User: The target is a type II toxin-antitoxin system YafQ family toxin from an unclassified Bifidobacterium.

Target sequence: MPYNFEVSPQFKRNVKAMKQRHRNMTELERAIDALAVNDIDLLSGHFRDHKLTGDLSGCRELHIEADWLLVYKKQKSTVTIILLRTGTHDQLL

Starting binder: MSPEELARRLTRSFLREGNMTAYRREMRKARRRLREGLISAAESRAIRVIALDVLLDVLEELRRRRRRAAGLGPAAAQ

Predicted structure:
């Protein structure tokens, strides 16, 4: 079953900022589709998806491109992915 | 079809279904039409970017609608 999505207000603002920087929106599209269908091979390989620790414990991050990260939370009980933040490493620290 | 008309059509479709199914159907359609030579690679990319933009707007709007139905106004949520 595909996951449903929710977006934080911050995520939408973050995507607008990456568009202004002319980053590759096609790769963002690929990442979101991979999350929706839980394509484990693509997520763990190409996107280097992994858990976060510390203040972001409970979240995961994947790498859309060089120095472009996407942070999300996966809620298995509701089959929902919450898109939290996206941007460069410096922006998301 | 113009980018603006496509965005309006997709917005109506995604809001009506309220889930990822309509979005994923449009992504498959654009990829299929590219394989079949019916659209260029550039046209396929443009369609998919528009569909993603529309998806994010729709998800935000659906979140706002759900919060209003639950009695949580935008200002009260802050």
């Amino acid at each position: 079953m595909p996951y449903n999505f929710e977006v934080s207000p911050q995520f939408k603002r973050n995507v607008k900022a990456m568009k202004q920087r002319h980053r590759n929106m096609t790769e963002l599209e690929r990442a979101i589709d991979a999350l929706a269908v839980n394509d484990i091979d693509l997520l763990s390989g190409h996107f280097r998806d992994h858990k976060l620790t510390g203040d972001l414990s409970g979240c995961r991050e994947l790498h859309i491109e060089a120095d472009w990260l996407l942070v999300y939370k996966k809620q298995k009980s509701t089959v929902t992915i919450i898109l939290l933040r996206t941007g460069t490493h410096d922006q998301l620290l | 079809m113009s980018p603006e008309e496509l965005a309006r059509r997709l917005t109506r479709s995604f809001l009506r279904e309220g889930n990822m199914t309509a979005y994923r159907r449009e992504m498959r359609k654009a990829r299929r039409r590219l394989r079949e030579g019916l659209i260029s690679a550039a046209e396929s990319r443009a369609i998919r970017v528009i569909a993603l933009d529309v998806l994010l707007d729709v998800l935000e709007e659906l979140r706002r609608r759900r919060r209003r139905a639950a009695g949580l106004g935008p200002a009260a949520a802050q």

Advisor: All structures and outcomes here are computed predictions, plausible but not confirmed by measurement.

User: What does N19M+R66F do to the binder?

Advisor: This mutant comes out far behind the starting sequence in the prediction, with no reliable placement on the target. Binder Asn19 only grazes target Asn4, whereas Arg66 forms a salt bridge with target Glu6. Losing that charge pair may matter, but the two mutations cannot be separated.

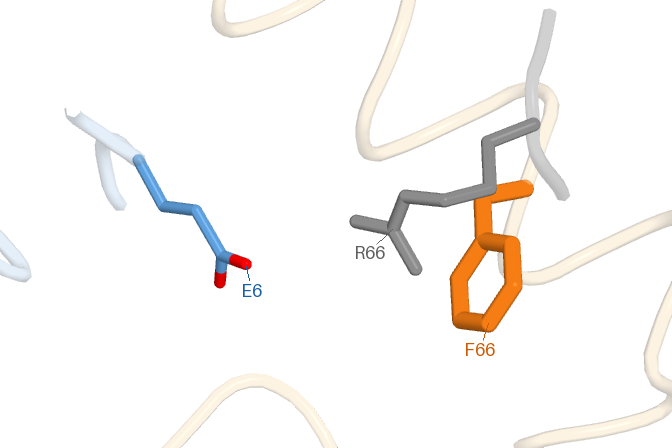
R66F beside target Glu6, with the old side chain gray, the new one orange and the target blue. In every panel, a dashed line is a polar contact in that particular model; only those that persist from model to model count as bonds in the text.

User: What about R48S+L56E?

Advisor: It falls far behind and cannot be placed with confidence. In the binder's third helix, Arg48 pairs with target Glu29, and Leu56 rests against target Phe11 and Val15. Serine removes a complementary charge, while glutamate brings a charge to a greasy patch; either could be costly.

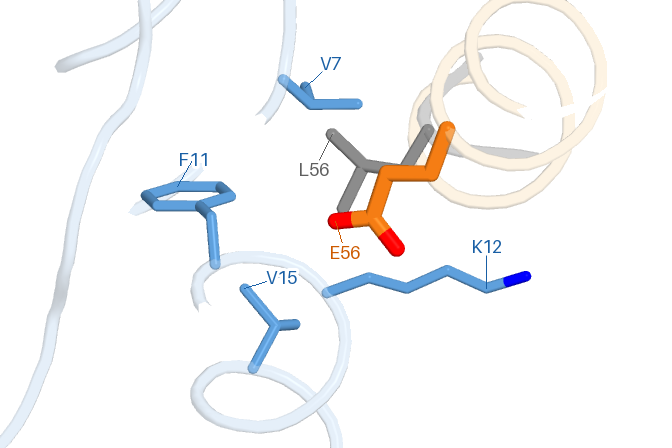
L56E, overlaid on the parent's pose, with target Val7, Phe11, Lys12 and Val15.

User: And L52Y+D57H?

Advisor: The prediction puts it far behind, without a dependable binding mode. Binder Leu52 lies against target Leu28 and Glu29, where tyrosine may be too bulky. Binder Asp57 pairs with target Lys12, a role that mostly neutral histidine would probably fill poorly.

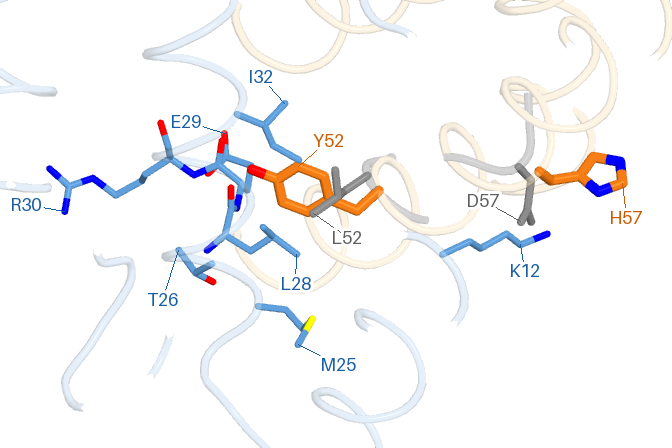
L52Y+D57H, overlaid on the parent's pose, with target residues including Lys12, Leu28 and Glu29.

User: How does L59I+E60K fare?

Advisor: It also lands far behind, its placement uncertain. Binder Leu59 touches target Phe5 and Val7, and Glu60 forms a salt bridge with target Lys12. Reversing that charge probably creates repulsion, though isoleucine's different branching may contribute.

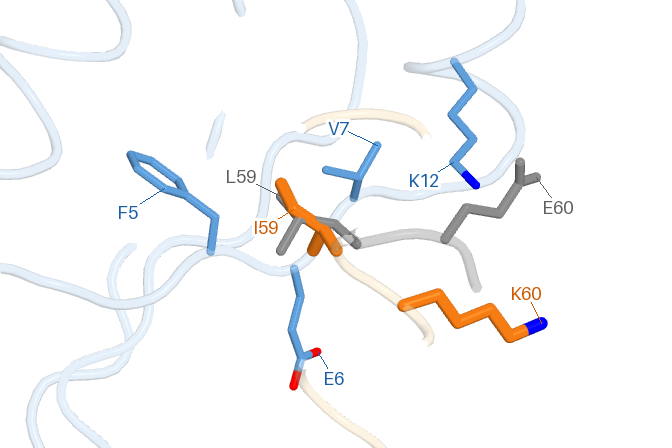
L59I+E60K with target Phe5, Glu6, Val7 and Lys12.

User: What does L59V do alone?

Advisor: It comes out behind. Valine still meets target Phe5 and Val7, and both it and binder Arg63 pick up target Glu6. The contacts alone do not explain the setback; perhaps a short side chain branched near the backbone suits this helix less well.

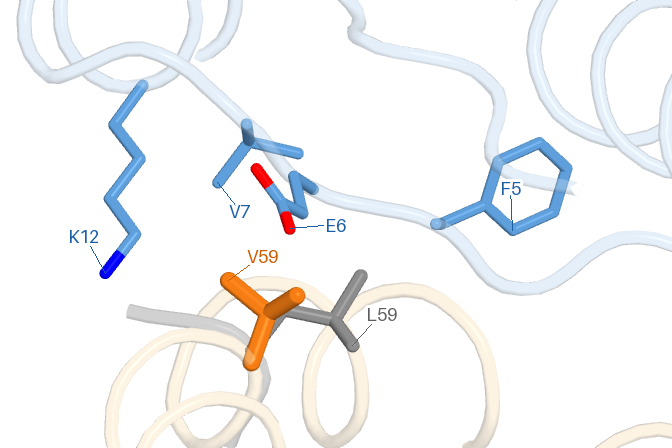
L59V with target Phe5, Glu6, Val7 and Lys12.

User: What happens with Y23W+R67L?

Advisor: This mutant comes out far ahead in the prediction and becomes the parent sequence. In the binder's second helix, Tyr23 only brushes target Glu29, but tryptophan spreads across Glu29, Ile32 and Asp33. Binder Arg48 gains a hydrogen bond to target Thr26, and Arg63 a salt bridge to target Glu6. Position 67 has no lasting contact either way, so the broader ring is the likelier cause, although no mutant isolates it.

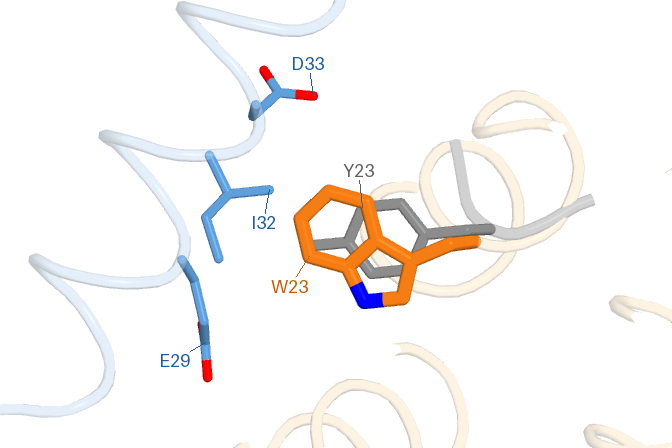
Y23W with target Glu29, Ile32 and Asp33.

User: And S44R?

Advisor: It drops far behind the new parent sequence. Neither side chain at this third-helix position steadily touches the target, so the cause is unclear. Elsewhere, binder Arg24 loses target Val37, Met27 loses target Glu29, and Arg48 loses its hydrogen bond to target Thr26, suggesting an indirect shift.

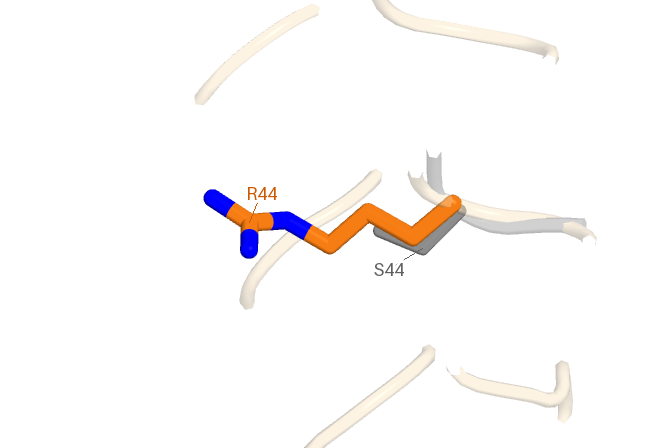
S44R, with the parent overlaid on the mutant's pose and no target residue nearby.

User: How about R24N+L56K?

Advisor: The pair ends up far behind, and the binder sits differently. Its Arg24 normally bridges to target Asp33 and leans on Val37, while its Leu56 covers target Phe11, Lys12 and Val15. Neither replacement keeps a stable contact. As with L56E, charge seems unsuited to position 56, but both mutants carry a second mutation.

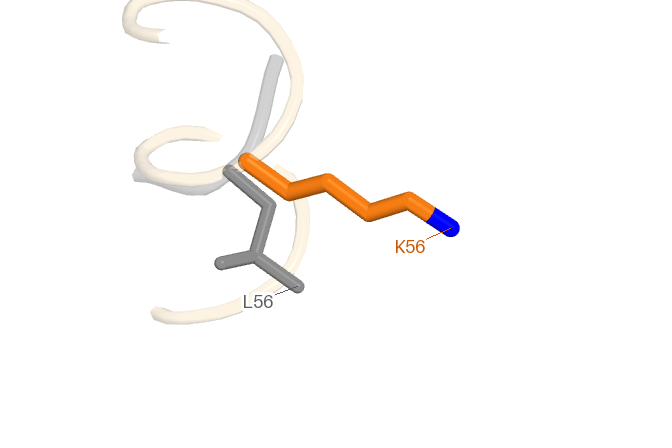
L56K, with the parent overlaid on the mutant's pose and no target residue nearby.

User: What does W23R do?

Advisor: It comes out far behind. Arginine forms salt bridges with target Glu29 and Asp33 but gives up Ile32, and binder Arg24 loses its own bridge to Asp33. Although this patch is acidic, it appears to prefer a broad ring that also reaches its hydrophobic part.

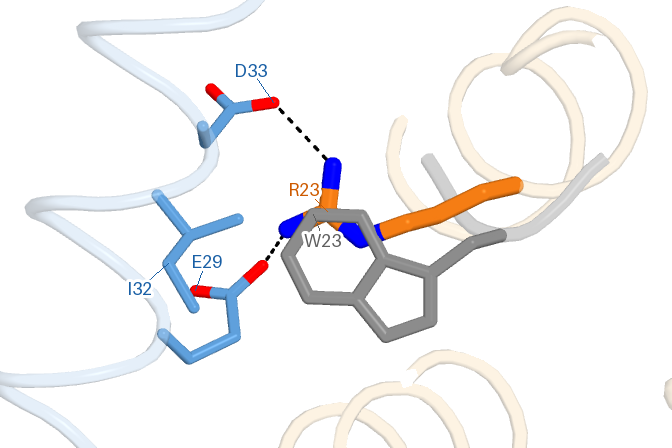
W23R with target Glu29, Ile32 and Asp33.

User: And M20Y?

Advisor: The prediction leaves it far behind. Met20, in the binder's second helix, touches target Phe5 and Ala36. Tyrosine keeps both, adding target Pro2 and a hydrogen bond to Asp33. However, binder Trp23 loses target Asp33 and Arg24 loses target Val37, so the rigid ring may displace useful neighbors.

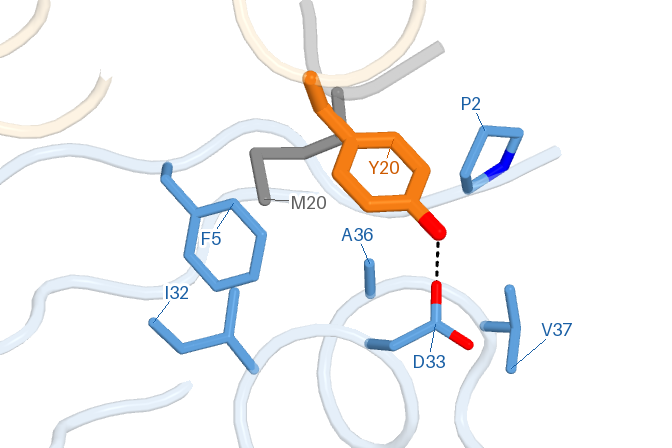
M20Y with target residues including Pro2, Phe5, Asp33 and Ala36.

User: What about V49S?

Advisor: It comes out ahead and is carried forward as the parent sequence. Val49, in the binder's third helix, hardly reaches target Glu29, whereas serine hydrogen-bonds with target Lys19, including through a backbone atom. That polar pairing plausibly outweighs binder Leu52 easing away from target Leu28.

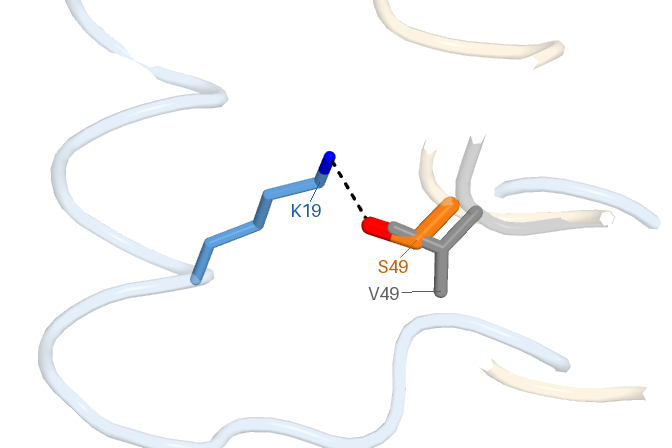
V49S with target Lys19.

User: How does S49Q+L59F compare?

Advisor: It runs about level, so the parent sequence stays. Glutamine loses serine's hydrogen bonds to target Lys19, while phenylalanine keeps target Phe5 and Val7 and adds Glu6. A loss and a gain may cancel, though neither is tested alone.

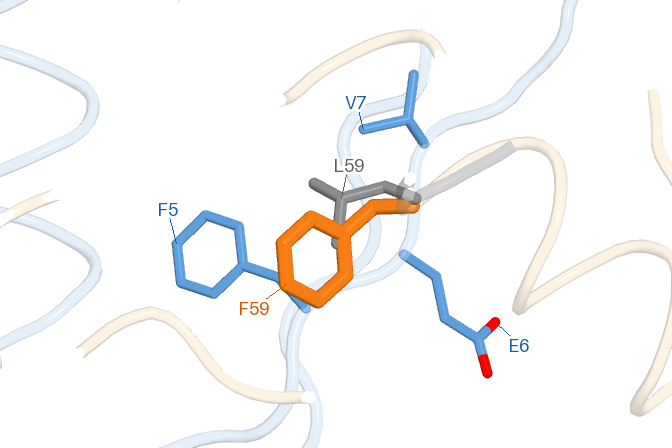
L59F with target Phe5, Glu6 and Val7.

User: And L34H?

Advisor: The prediction is roughly a tie, and the mutation is not kept. Neither leucine nor histidine at this second-helix position holds a target contact, which may explain the indifference.

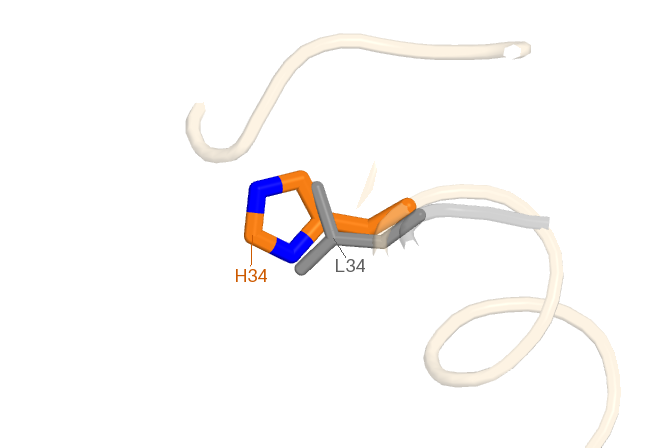
L34H, with no target residue close enough to show.

User: What happens with M20W+R48K?

Advisor: This mutant trails far behind. Tryptophan reaches beyond target Phe5 to Pro2, Ala36 and Val37. Lysine, however, only skims target Glu29, losing arginine's salt bridge there and its hydrogen bond to Thr26. Positive charge alone may not replace arginine's forked tip, and bulk at binder position 20 may also hurt.

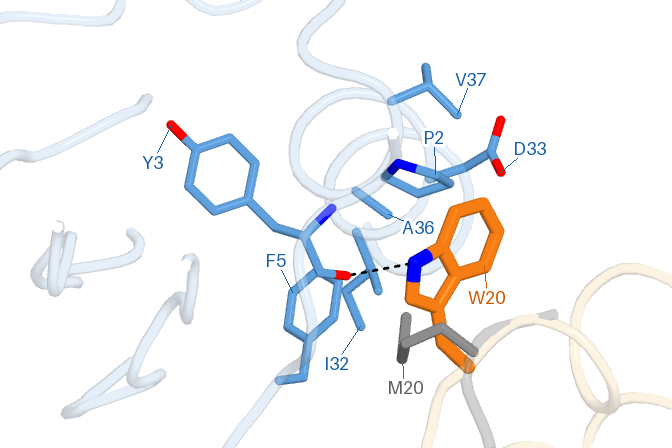
M20W with target residues including Pro2, Phe5, Ala36 and Val37.

User: What about M20I?

Advisor: It comes out about even, and the parent sequence keeps methionine. Isoleucine retains target Phe5 and adds Ala36, while binder Trp23 and Arg24 give up some packing around target Asp33. Set beside the aromatic replacements, this suggests room for a medium-sized hydrophobic side chain.

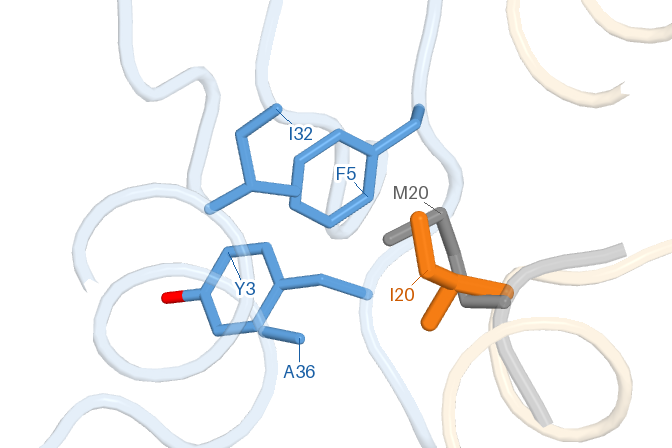
M20I with target Tyr3, Phe5, Ile32 and Ala36.

User: How does N19A+R63K fare?

Advisor: It moves ahead in the prediction and becomes the parent sequence. Binder position 19 has no steady contact before or after, and Lys63 preserves arginine's salt bridge to target Glu6. Binder Trp23 regains target Glu29, and Leu56 takes over target Val7 from Leu59. These small shifts offer no clear explanation. Alanine may stabilize the second helix, but either mutation could be responsible.

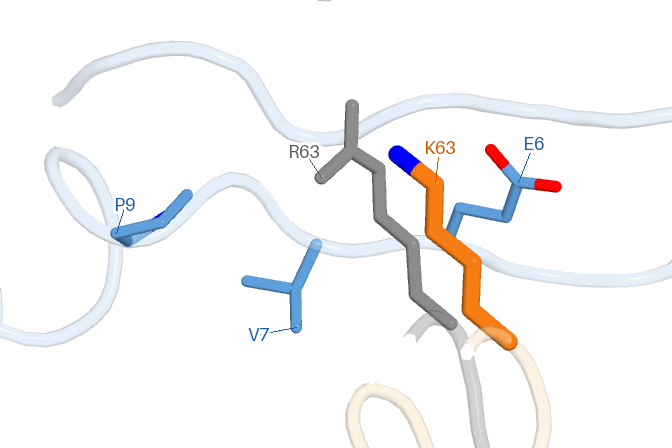
R63K with target Glu6, Val7 and Pro9.

User: And L52N+E60R?

Advisor: It falls far behind, with no trustworthy placement. Binder Leu52 lightly touches target Val15, Met25, Leu28 and Ile32, a hydrophobic setting that probably disfavors asparagine. Arginine at 60 replaces a salt bridge to target Lys12 with likely repulsion, echoing E60K, though again the effects are entangled.

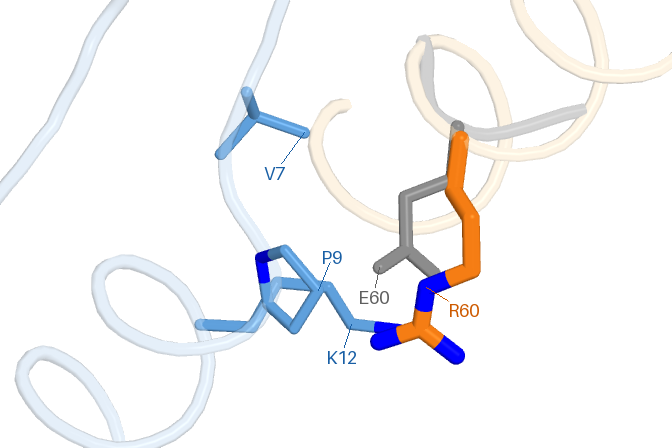
E60R, overlaid on the parent's pose, with target Val7, Pro9 and Lys12.

User: Which sequence is best overall?

Advisor: The binder carrying N19A+Y23W+V49S+R63K+R67L comes out far ahead of the start, with a confidently predicted interface.

Its sequence is: MSPEELARRLTRSFLREGAMTAWRREMRKARRRLREGLISAAESRAIRSIALDVLLDVLEELKRRRLRAAGLGPAAAQ

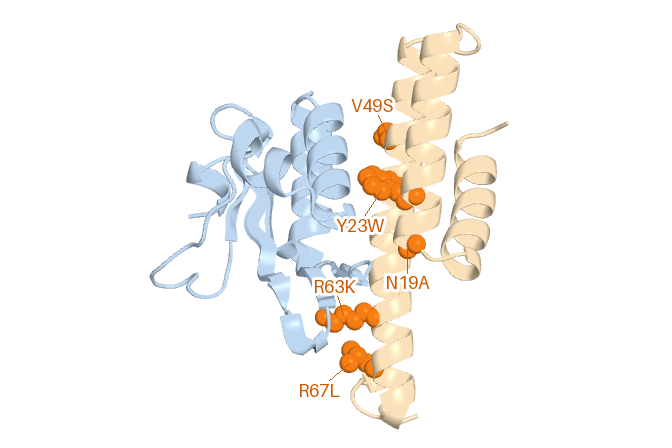
The final complex, with the target pale blue, the binder pale orange and side chains that differ from the start as orange spheres.

User: What does this target want from a binder?

Advisor: The predictions favor hydrophobic contacts flanked by matching charges. On the binder's second helix, that means methionine or isoleucine at 20 against target Phe5, tryptophan at 23 across target Glu29, Ile32 and Asp33, and arginine at 24 paired with Asp33.

On the third helix, they favor arginine at 48 for target Thr26 and Glu29, and serine at 49 for target Lys19. Leucines at 56 and 59 cover the target's Phe5, Val7, Phe11 and Val15. Acidic side chains at 53, 57 and 60 meet target Lys19 and Lys12, while basic ones at 63 and 66 meet target Glu6.

Single mutations argue against tyrosine at 20, arginine at 23 or 44, and valine at 59. Paired mutations suggest, less directly, avoiding charge at 56, positive charge at 60, and replacement of Arg48 or Leu52. Extra contacts at one position need not improve predicted binding, especially when neighbors lose theirs.